# Reading an interface: a minibinder for IscA

An aspartate sits on a target strand between a phenylalanine and a leucine, a negative charge with greasy neighbours. It belongs to IscA, an iron-binding protein of Fe-S cluster assembly from Sanguibacter, and our partner for it is an 89-residue minibinder.

Target sequence: MRLDGPGVPGNTQETSMLTLTDNARQAVVDLATQAELPADGGLRIAAAEGTPGDFDLALVTEAKTEDEVIDLGSTHVFVEKVTSTVLSDLSLDAEPNGASTAFSLTPQQA

Starting binder: SKFQFRMGPGSVVFANPGLALVMSPDGSDFEAYINDDKNSLTATLDGNTVTITRKENASEENVKKLVKIVKEAIKNLPDPDKYTIIVKD

Folding the sequences together gives this model.
Amino acid sequence: MRLDGPGVPGNTQETSMLTLTDNARQAVVDLATQAELPADGGLRIAAAEGTPGDFDLALVTEAKTEDEVIDLGSTHVFVEKVTSTVLSDLSLDAEPNGASTAFSLTPQQA
Amino acid sequence: SKFQFRMGPGSVVFANPGLALVMSPDGSDFEAYINDDKNSLTATLDGNTVTITRKENASEENVKKLVKIVKEAIKNLPDPDKYTIIVKD
Repeated sequence: MRLDGPGVPGNTQETSMLTLTDNARQAVVDLATQAELPADGGLRIAAAEGTPGDFDLALVTEAKTEDEVIDLGSTHVFVEKVTSTVLSDLSLDAEPNGASTAFSLTPQQA
Repeated sequence: SKFQFRMGPGSVVFANPGLALVMSPDGSDFEAYINDDKNSLTATLDGNTVTITRKENASEENVKKLVKIVKEAIKNLPDPDKYTIIVKD
């Protein structure tokens, strides 16, 4: 018989982060390969200056100091530290679209 | 040169290295990013017409890439056959 005592249990729940679908992970790897990024490079996501709610996405050769790093193996996704909380409710998705890849940022689903 | 574009939540970006087309969340607007040709190409949507405007130094390769990406993006819209793509100088 398990006894549940009164009180507030410690919260060990992980902080949400930007998630990538399997398709998005592969699409970022492919983009980095086609762009010939070095192994330390990746896709960087940061808040857009002057446009609240928008993001700047860029291929970069290395992380900036204090970037959050999502390791994809051969490349990375970097998240600007101050933007990490805003992106924590979003998912990066991608779908093949003819000769290009269609990226989107959508709300995470539970 | 770096490859960079801007998007909001709900936007869709059709991308190759060095060239991206950002479609607004409601599909009513387009913005092109060409990182190796500063402002040499733009893409705008007005009604059912996508106009690709090229400037003197636009590479023919990037024009062809952008036309192709616009065609592929239109296929994702509810009524793709209503759209016309034009290229002007």

That aspartate is D56. The binder's first strand pairs with the target strand around it, F55 to L59, while its second strand pairs with the target stretch from T101 to L105. A binder helix lies against the target's N97, G98 and A99.

Every structure and outcome here comes from computation, with nothing measured in an assay. Each round makes substitutions in the binder and compares the result with the baseline, the best design so far.

## Round 1: F3Y

Q: Would the F3Y variant bind the target more weakly than the baseline, or more strongly?

A: More weakly, by prediction. F3, in the loop before the first strand, rests against target L59 and shares a backbone hydrogen bond with it. With tyrosine, no reliable complex emerges. The added hydroxyl may be unwelcome beside a leucine, so F3 stays.

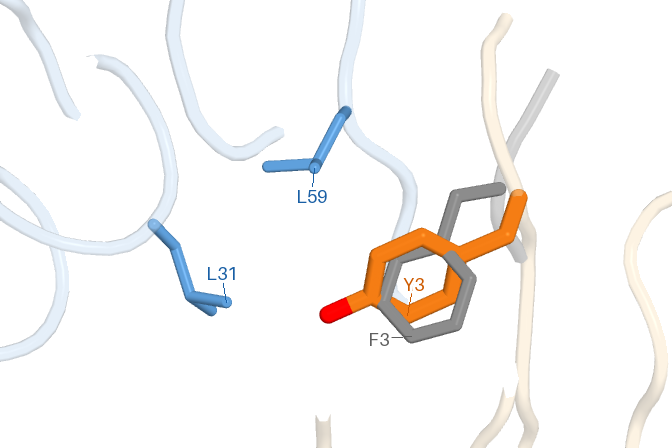
F3Y near target L31 and L59, with the old side chain gray, the new one orange and the target's residues blue. Throughout, dashed lines are the polar contacts of just the one model drawn; only those that persist from model to model count as bonds in the text.

## Round 2: F5H

Q: How does F5H alter the way the binder recognises the target?

A: Predicted recognition worsens sharply. F5, on the first strand, pairs its backbone with target L57 and lays its ring against that leucine. The histidine variant cannot be placed with confidence, perhaps because a smaller, more polar ring covers L57 poorly.

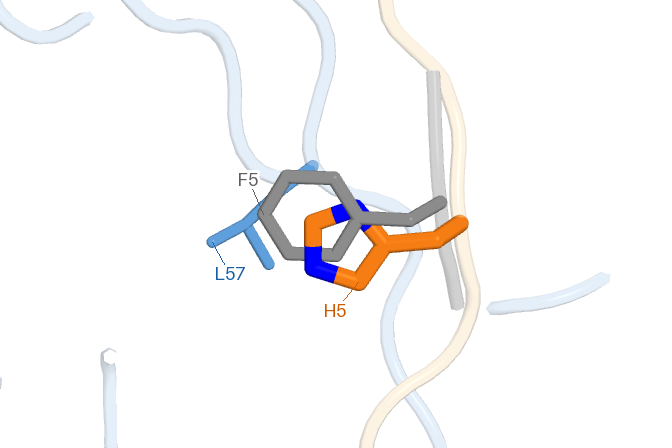
F5H beside target L57.

## Round 3: P9M and P17S

Q: Should we worry about what P9M and P17S do to binding?

A: No, they seem to leave predicted binding alone. Both positions lie in loops. M9 trades proline's contact with target F55 for L90 and P107. P17 leans on target L31, Q34 and A35, whereas S17 makes a hydrogen bond involving backbone with Q34. Gains and losses may cancel, and the baseline stands.

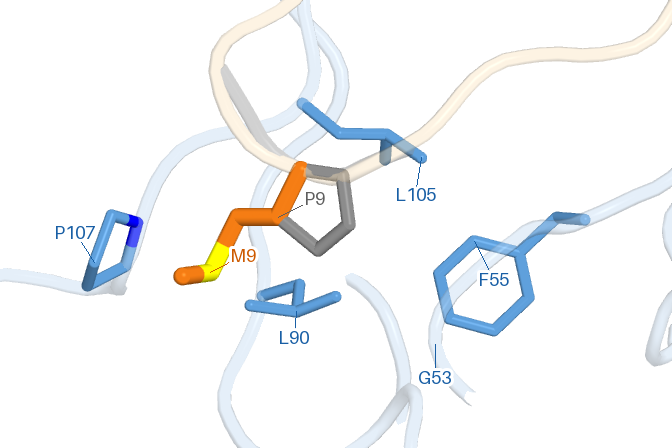
P9M among target F55, L90, L105 and P107.

## Round 4: G8S and P9S

Q: In which direction do G8S and P9S shift affinity?

A: Neither; computed affinity is about the same. In the loop between the strands, position 8 only grazes target G53 and D54 with either residue. S9 gives up firm contact with target F55, and binder R6 loses its hydrogen bond to target T51. The loop appears tolerant, but neither serine is kept.

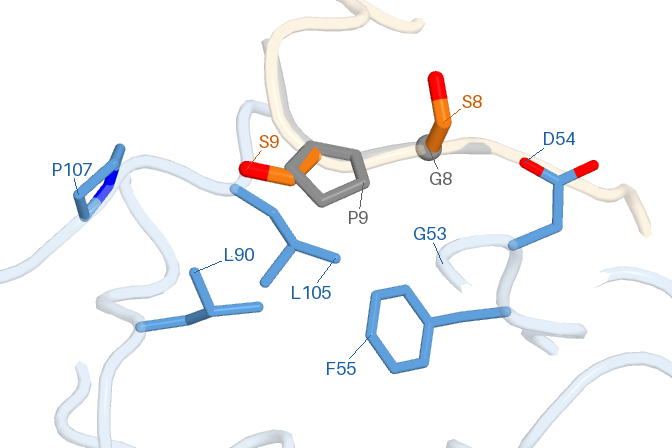
G8S and P9S near target G53, D54, F55 and L105.

## Round 5: V12T and P17K

Q: Would V12T with P17K bind more weakly or more strongly?

A: More strongly, the prediction says, and the pair enters the baseline. On the second strand, T12 sits against target A102 as valine does, keeping the branched shape that suits strands while adding a hydroxyl. K17 gives up proline's packing and merely brushes target Q34. These contacts don't explain the gain, and neither substitution can claim it alone.

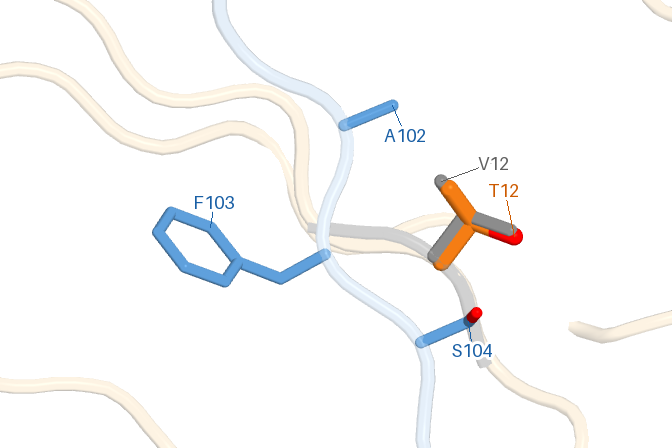
V12T beside target A102, F103 and S104.

## Round 6: F3R

Q: What does F3R do to recognition of the target?

A: Modelled recognition becomes much worse. Arginine puts a flexible, charged chain where the ring meets target L59, and no dependable binding arrangement is found. Together with F3Y, this suggests that the spot prefers a wholly nonpolar side chain.

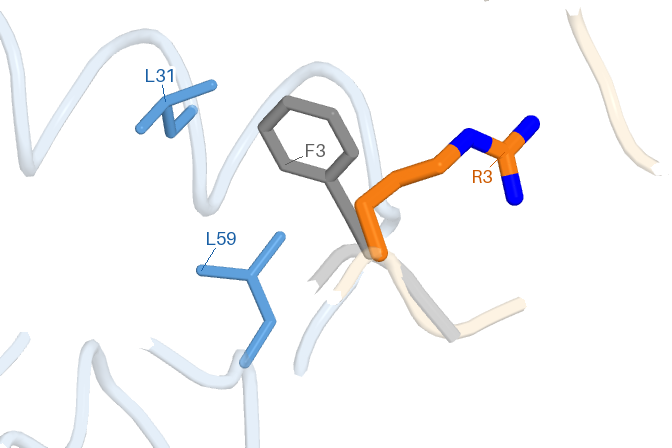
F3R near target L31 and L59.

## Round 7: T12N and E72A

Q: Are T12N and E72A cause for concern?

A: Yes, binding is predicted to worsen greatly. In the baseline, T12 touches target A102, while E72, on the helix, lies against target G98 and has a backbone hydrogen bond to N97. The variant's placement is uncertain. Asparagine favors strands less than threonine, and alanine lacks glutamate's reach, so either could be responsible.

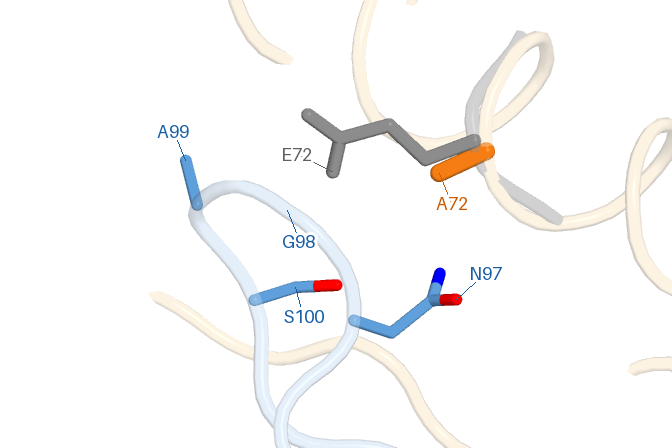
E72A, laid onto the earlier design's pose, near target N97, G98, A99 and S100.

## Round 8: F14Q and N76G

Q: Which way does affinity move with F14Q and N76G?

A: Downward; predicted affinity drops steeply. F14, on the second strand, covers target N97 and A102, and N76, on the helix, hydrogen-bonds to that same N97. The variant gives no trustworthy complex. Losing the ring, losing the hydrogen bond or loosening the helix with glycine could each contribute.

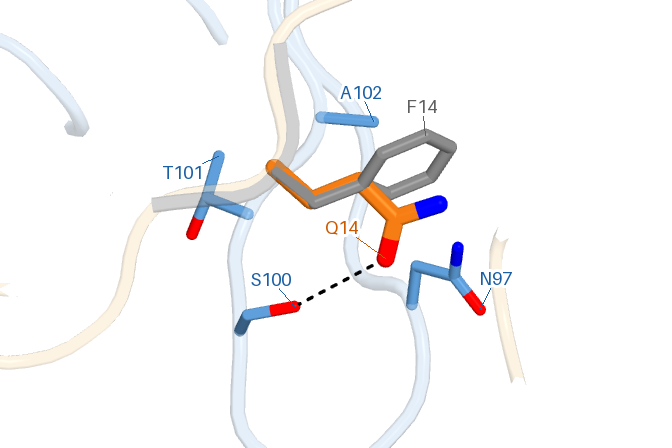
F14Q near target N97, S100, T101 and A102.

## Round 9: N16D

Q: Is the N16D variant a weaker binder than the baseline, or a stronger one?

A: Weaker, most likely. N16 ends the second strand, touching target S100 and hydrogen-bonding to the backbone of A99. D16 keeps the S100 contact but loses the bond. Aspartate has nearly the same shape without the amide's hydrogen donor, which plausibly explains the loss.

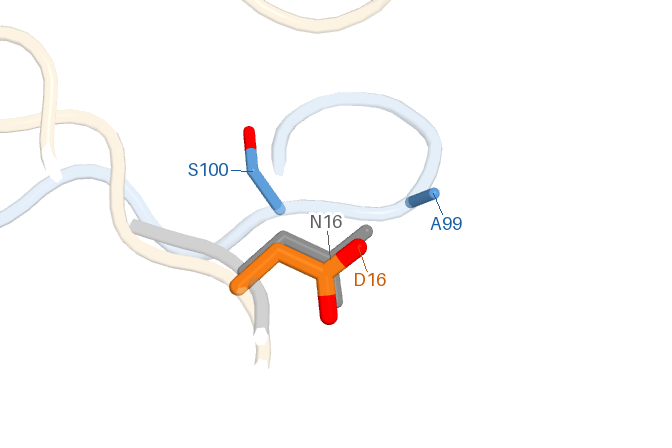
N16D beside target A99 and S100.

## Round 10: V13A

Q: How does recognition respond to V13A?

A: Predicted recognition improves, and A13 is carried forward. This second-strand position makes a backbone hydrogen bond with target F103 both before and after, so the contacts offer no explanation. A smaller side chain may simply let the paired strands settle more comfortably.

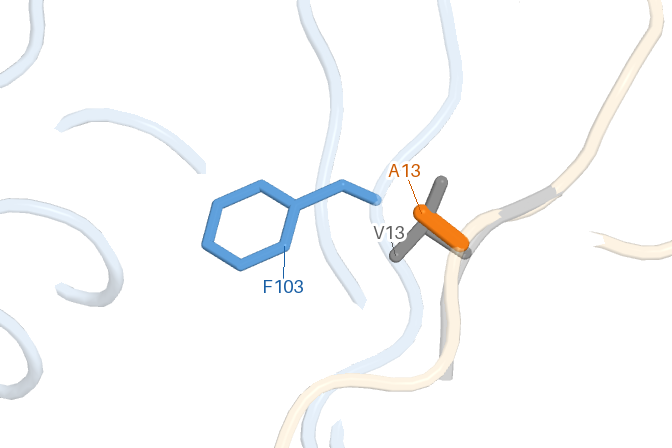
V13A beside target F103.

## Round 11: Q4M and E72D

Q: Need we worry about Q4M with E72D?

A: No, computed binding hardly moves. On the first strand, M4 keeps glutamine's contact with target A58 and adds D56. On the helix, the shorter D72 only skims target N97, G98 and A99, losing glutamate's hydrogen bonds to N97 and A99. One change may offset the other, and neither is adopted.

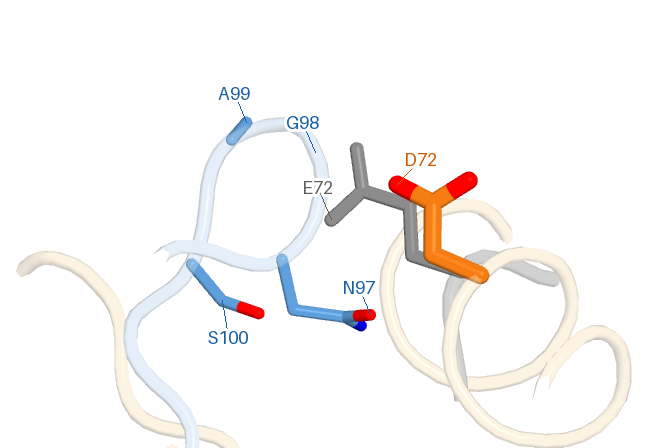
E72D near target N97, G98, A99 and S100.

## Round 12: Q4H and K17R

Q: Where do Q4H and K17R take affinity?

A: Neither up nor down; it is predicted to stay about level. H4 meets target A58 just as glutamine does, and R17, like lysine, is a positive side chain that scarcely reaches target Q34. With so little altered at the interface, the baseline holds.

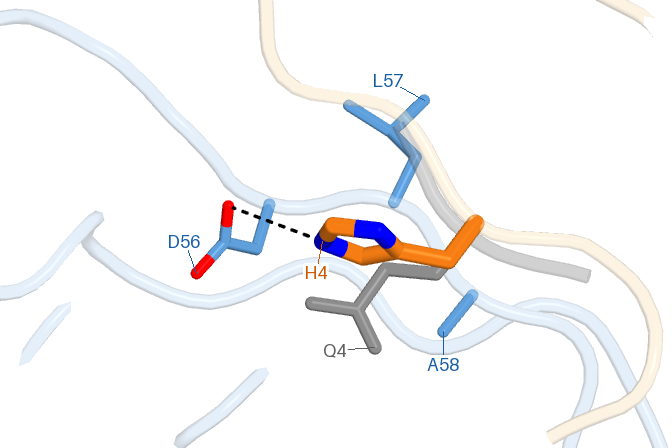
Q4H beside target D56, L57 and A58.

## Round 13: A13P and E72R

Q: Would A13P with E72R weaken binding or strengthen it?

A: Weaken it greatly, by prediction, leaving no credible pose. Proline lacks a backbone NH and distorts strands, so it could disrupt the pairing of position 13 with target F103. Arginine also reverses the charge where E72 meets target N97, G98 and A99. We cannot separate the two effects.

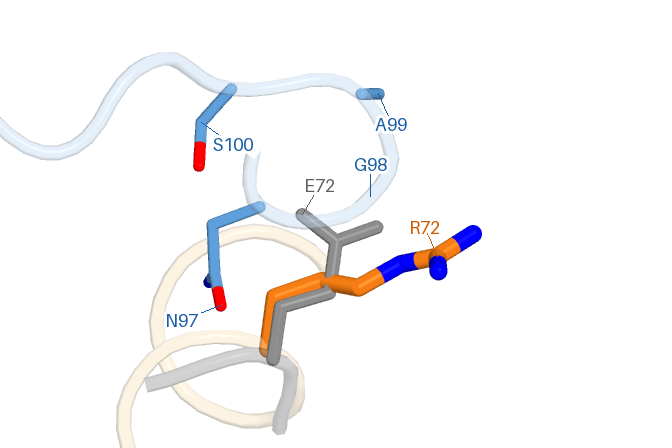
E72R, laid onto the earlier design's pose, near target N97, G98, A99 and S100.

## Round 14: R6H

Q: How does R6H change recognition of the target?

A: Modelled recognition worsens. From the first strand, R6 forms a salt bridge with target D56, hydrogen-bonds to T51 and lies against A48 and D54. H6 touches T51 and hydrogen-bonds to D54 and D56, but the salt bridge is gone. This acidic patch probably prefers arginine's length and dependable positive charge.

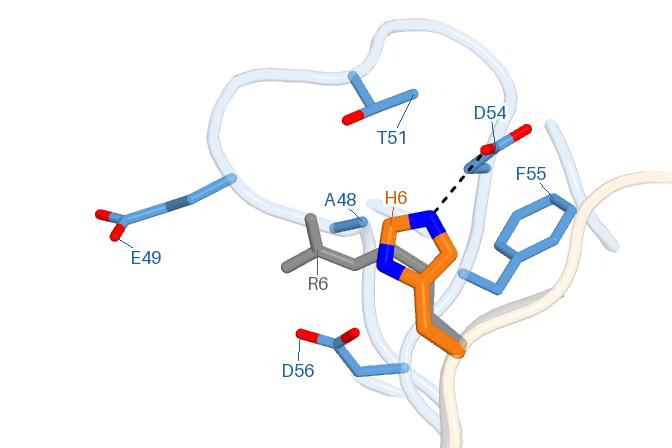
R6H among target A48, E49, T51, D54 and D56.

## Round 15: N76K

Q: Should N76K make us uneasy?

A: No, predicted binding is essentially unchanged. K76 exchanges the hydrogen bond to target N97 for packing against it and a salt bridge with target E95. Binder N16 and I69 also gain contacts with target A99 and S100, respectively. New contacts need not bring a net gain, and N76 stays.

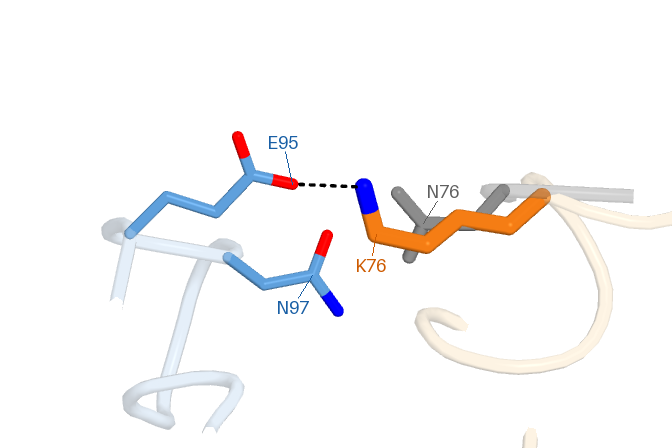
N76K near target E95 and N97.

## Round 16: F5L and K68H

Q: In which direction do F5L and K68H push affinity?

A: Downward; affinity likely drops. L5 preserves the backbone bond and packing with target L57, but binder M7 loses its contact with target L105. On the helix, position 68 hardly meets target A99 either way. Recalling F5H, we may suspect that position 5 needs a large nonpolar ring, though this pair cannot prove it.

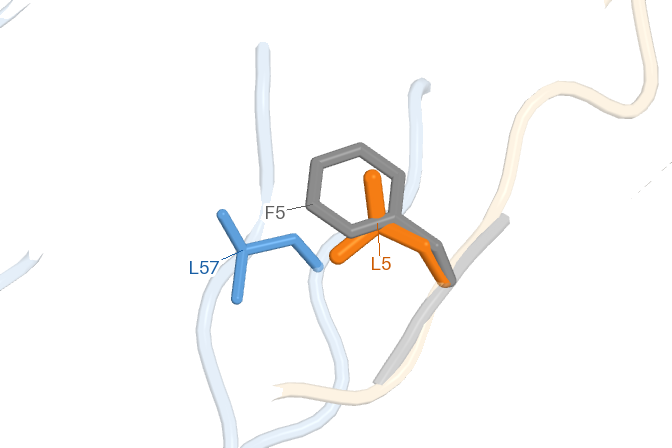
F5L beside target L57.

## Round 17: A13V and A73V

Q: Does A13V with A73V bind more weakly or more strongly?

A: Far more weakly, in the prediction. V13 retains the backbone bond with target F103, and helix position 73 remains only in glancing contact with target N97. Binder E72, however, loses its backbone hydrogen bond to N97. Restoring valine undoes round 10, and extra bulk at 73 may also nudge the helix.

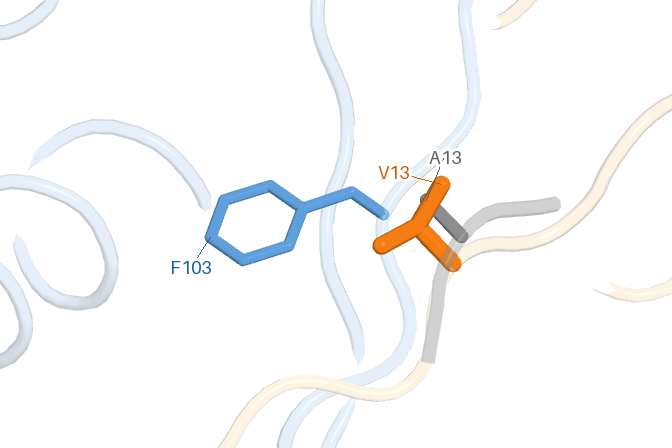
A13V beside target F103.

## Round 18: A15V

Q: What happens to recognition with A15V?

A: Predicted recognition improves, and V15 joins the baseline. Either residue on this second strand shares a backbone hydrogen bond with target T101 and packs against F103. The partners are unchanged, but valine favors strands and may fill the space beside that ring more fully.

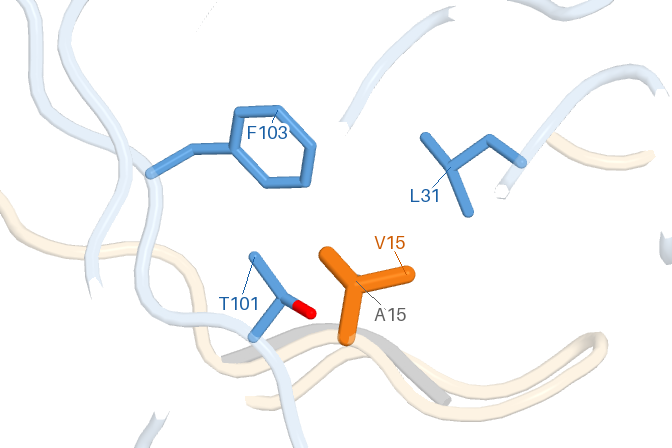
A15V near target L31, T101 and F103.

## What this target asks of a binder

The best design overall carries V12T, V13A, A15V and P17K. It is predicted to bind far better than the start, with a confidently modelled interface.

Final binder: SKFQFRMGPGSTAFVNKGLALVMSPDGSDFEAYINDDKNSLTATLDGNTVTITRKENASEENVKKLVKIVKEAIKNLPDPDKYTIIVKD

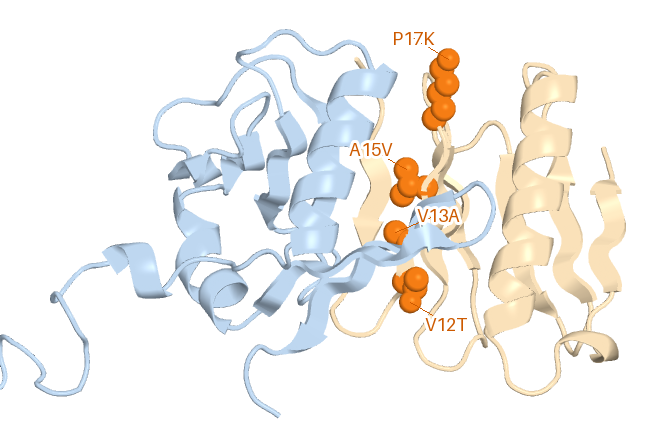
The final complex, with the target pale blue, the binder pale orange and the side chains that differ from the start as orange spheres.

The predictions favor two binder strands held by backbone hydrogen bonds: positions 3, 5 and 7 with target L59, L57 and F55, and positions 10, 13 and 15 with target L105, F103 and T101.

Along these strands, they favor phenylalanine at 3 and 5 against the target's leucines, arginine at 6 for target D56, and asparagine over aspartate at 16. Size preferences are local, with alanine beating valine at 13 and valine beating alanine at 15. T12, F14 and helix residues E72 and N76 complete the face toward the target's N97 to A102, although their individual importance is unresolved. Positions 4, 8, 9 and 17 appear more forgiving, and 76 accepts lysine.

The predictions argue against added polarity at 3 or 5, against giving up the salt bridge at 6 and, less directly, against proline within a paired strand.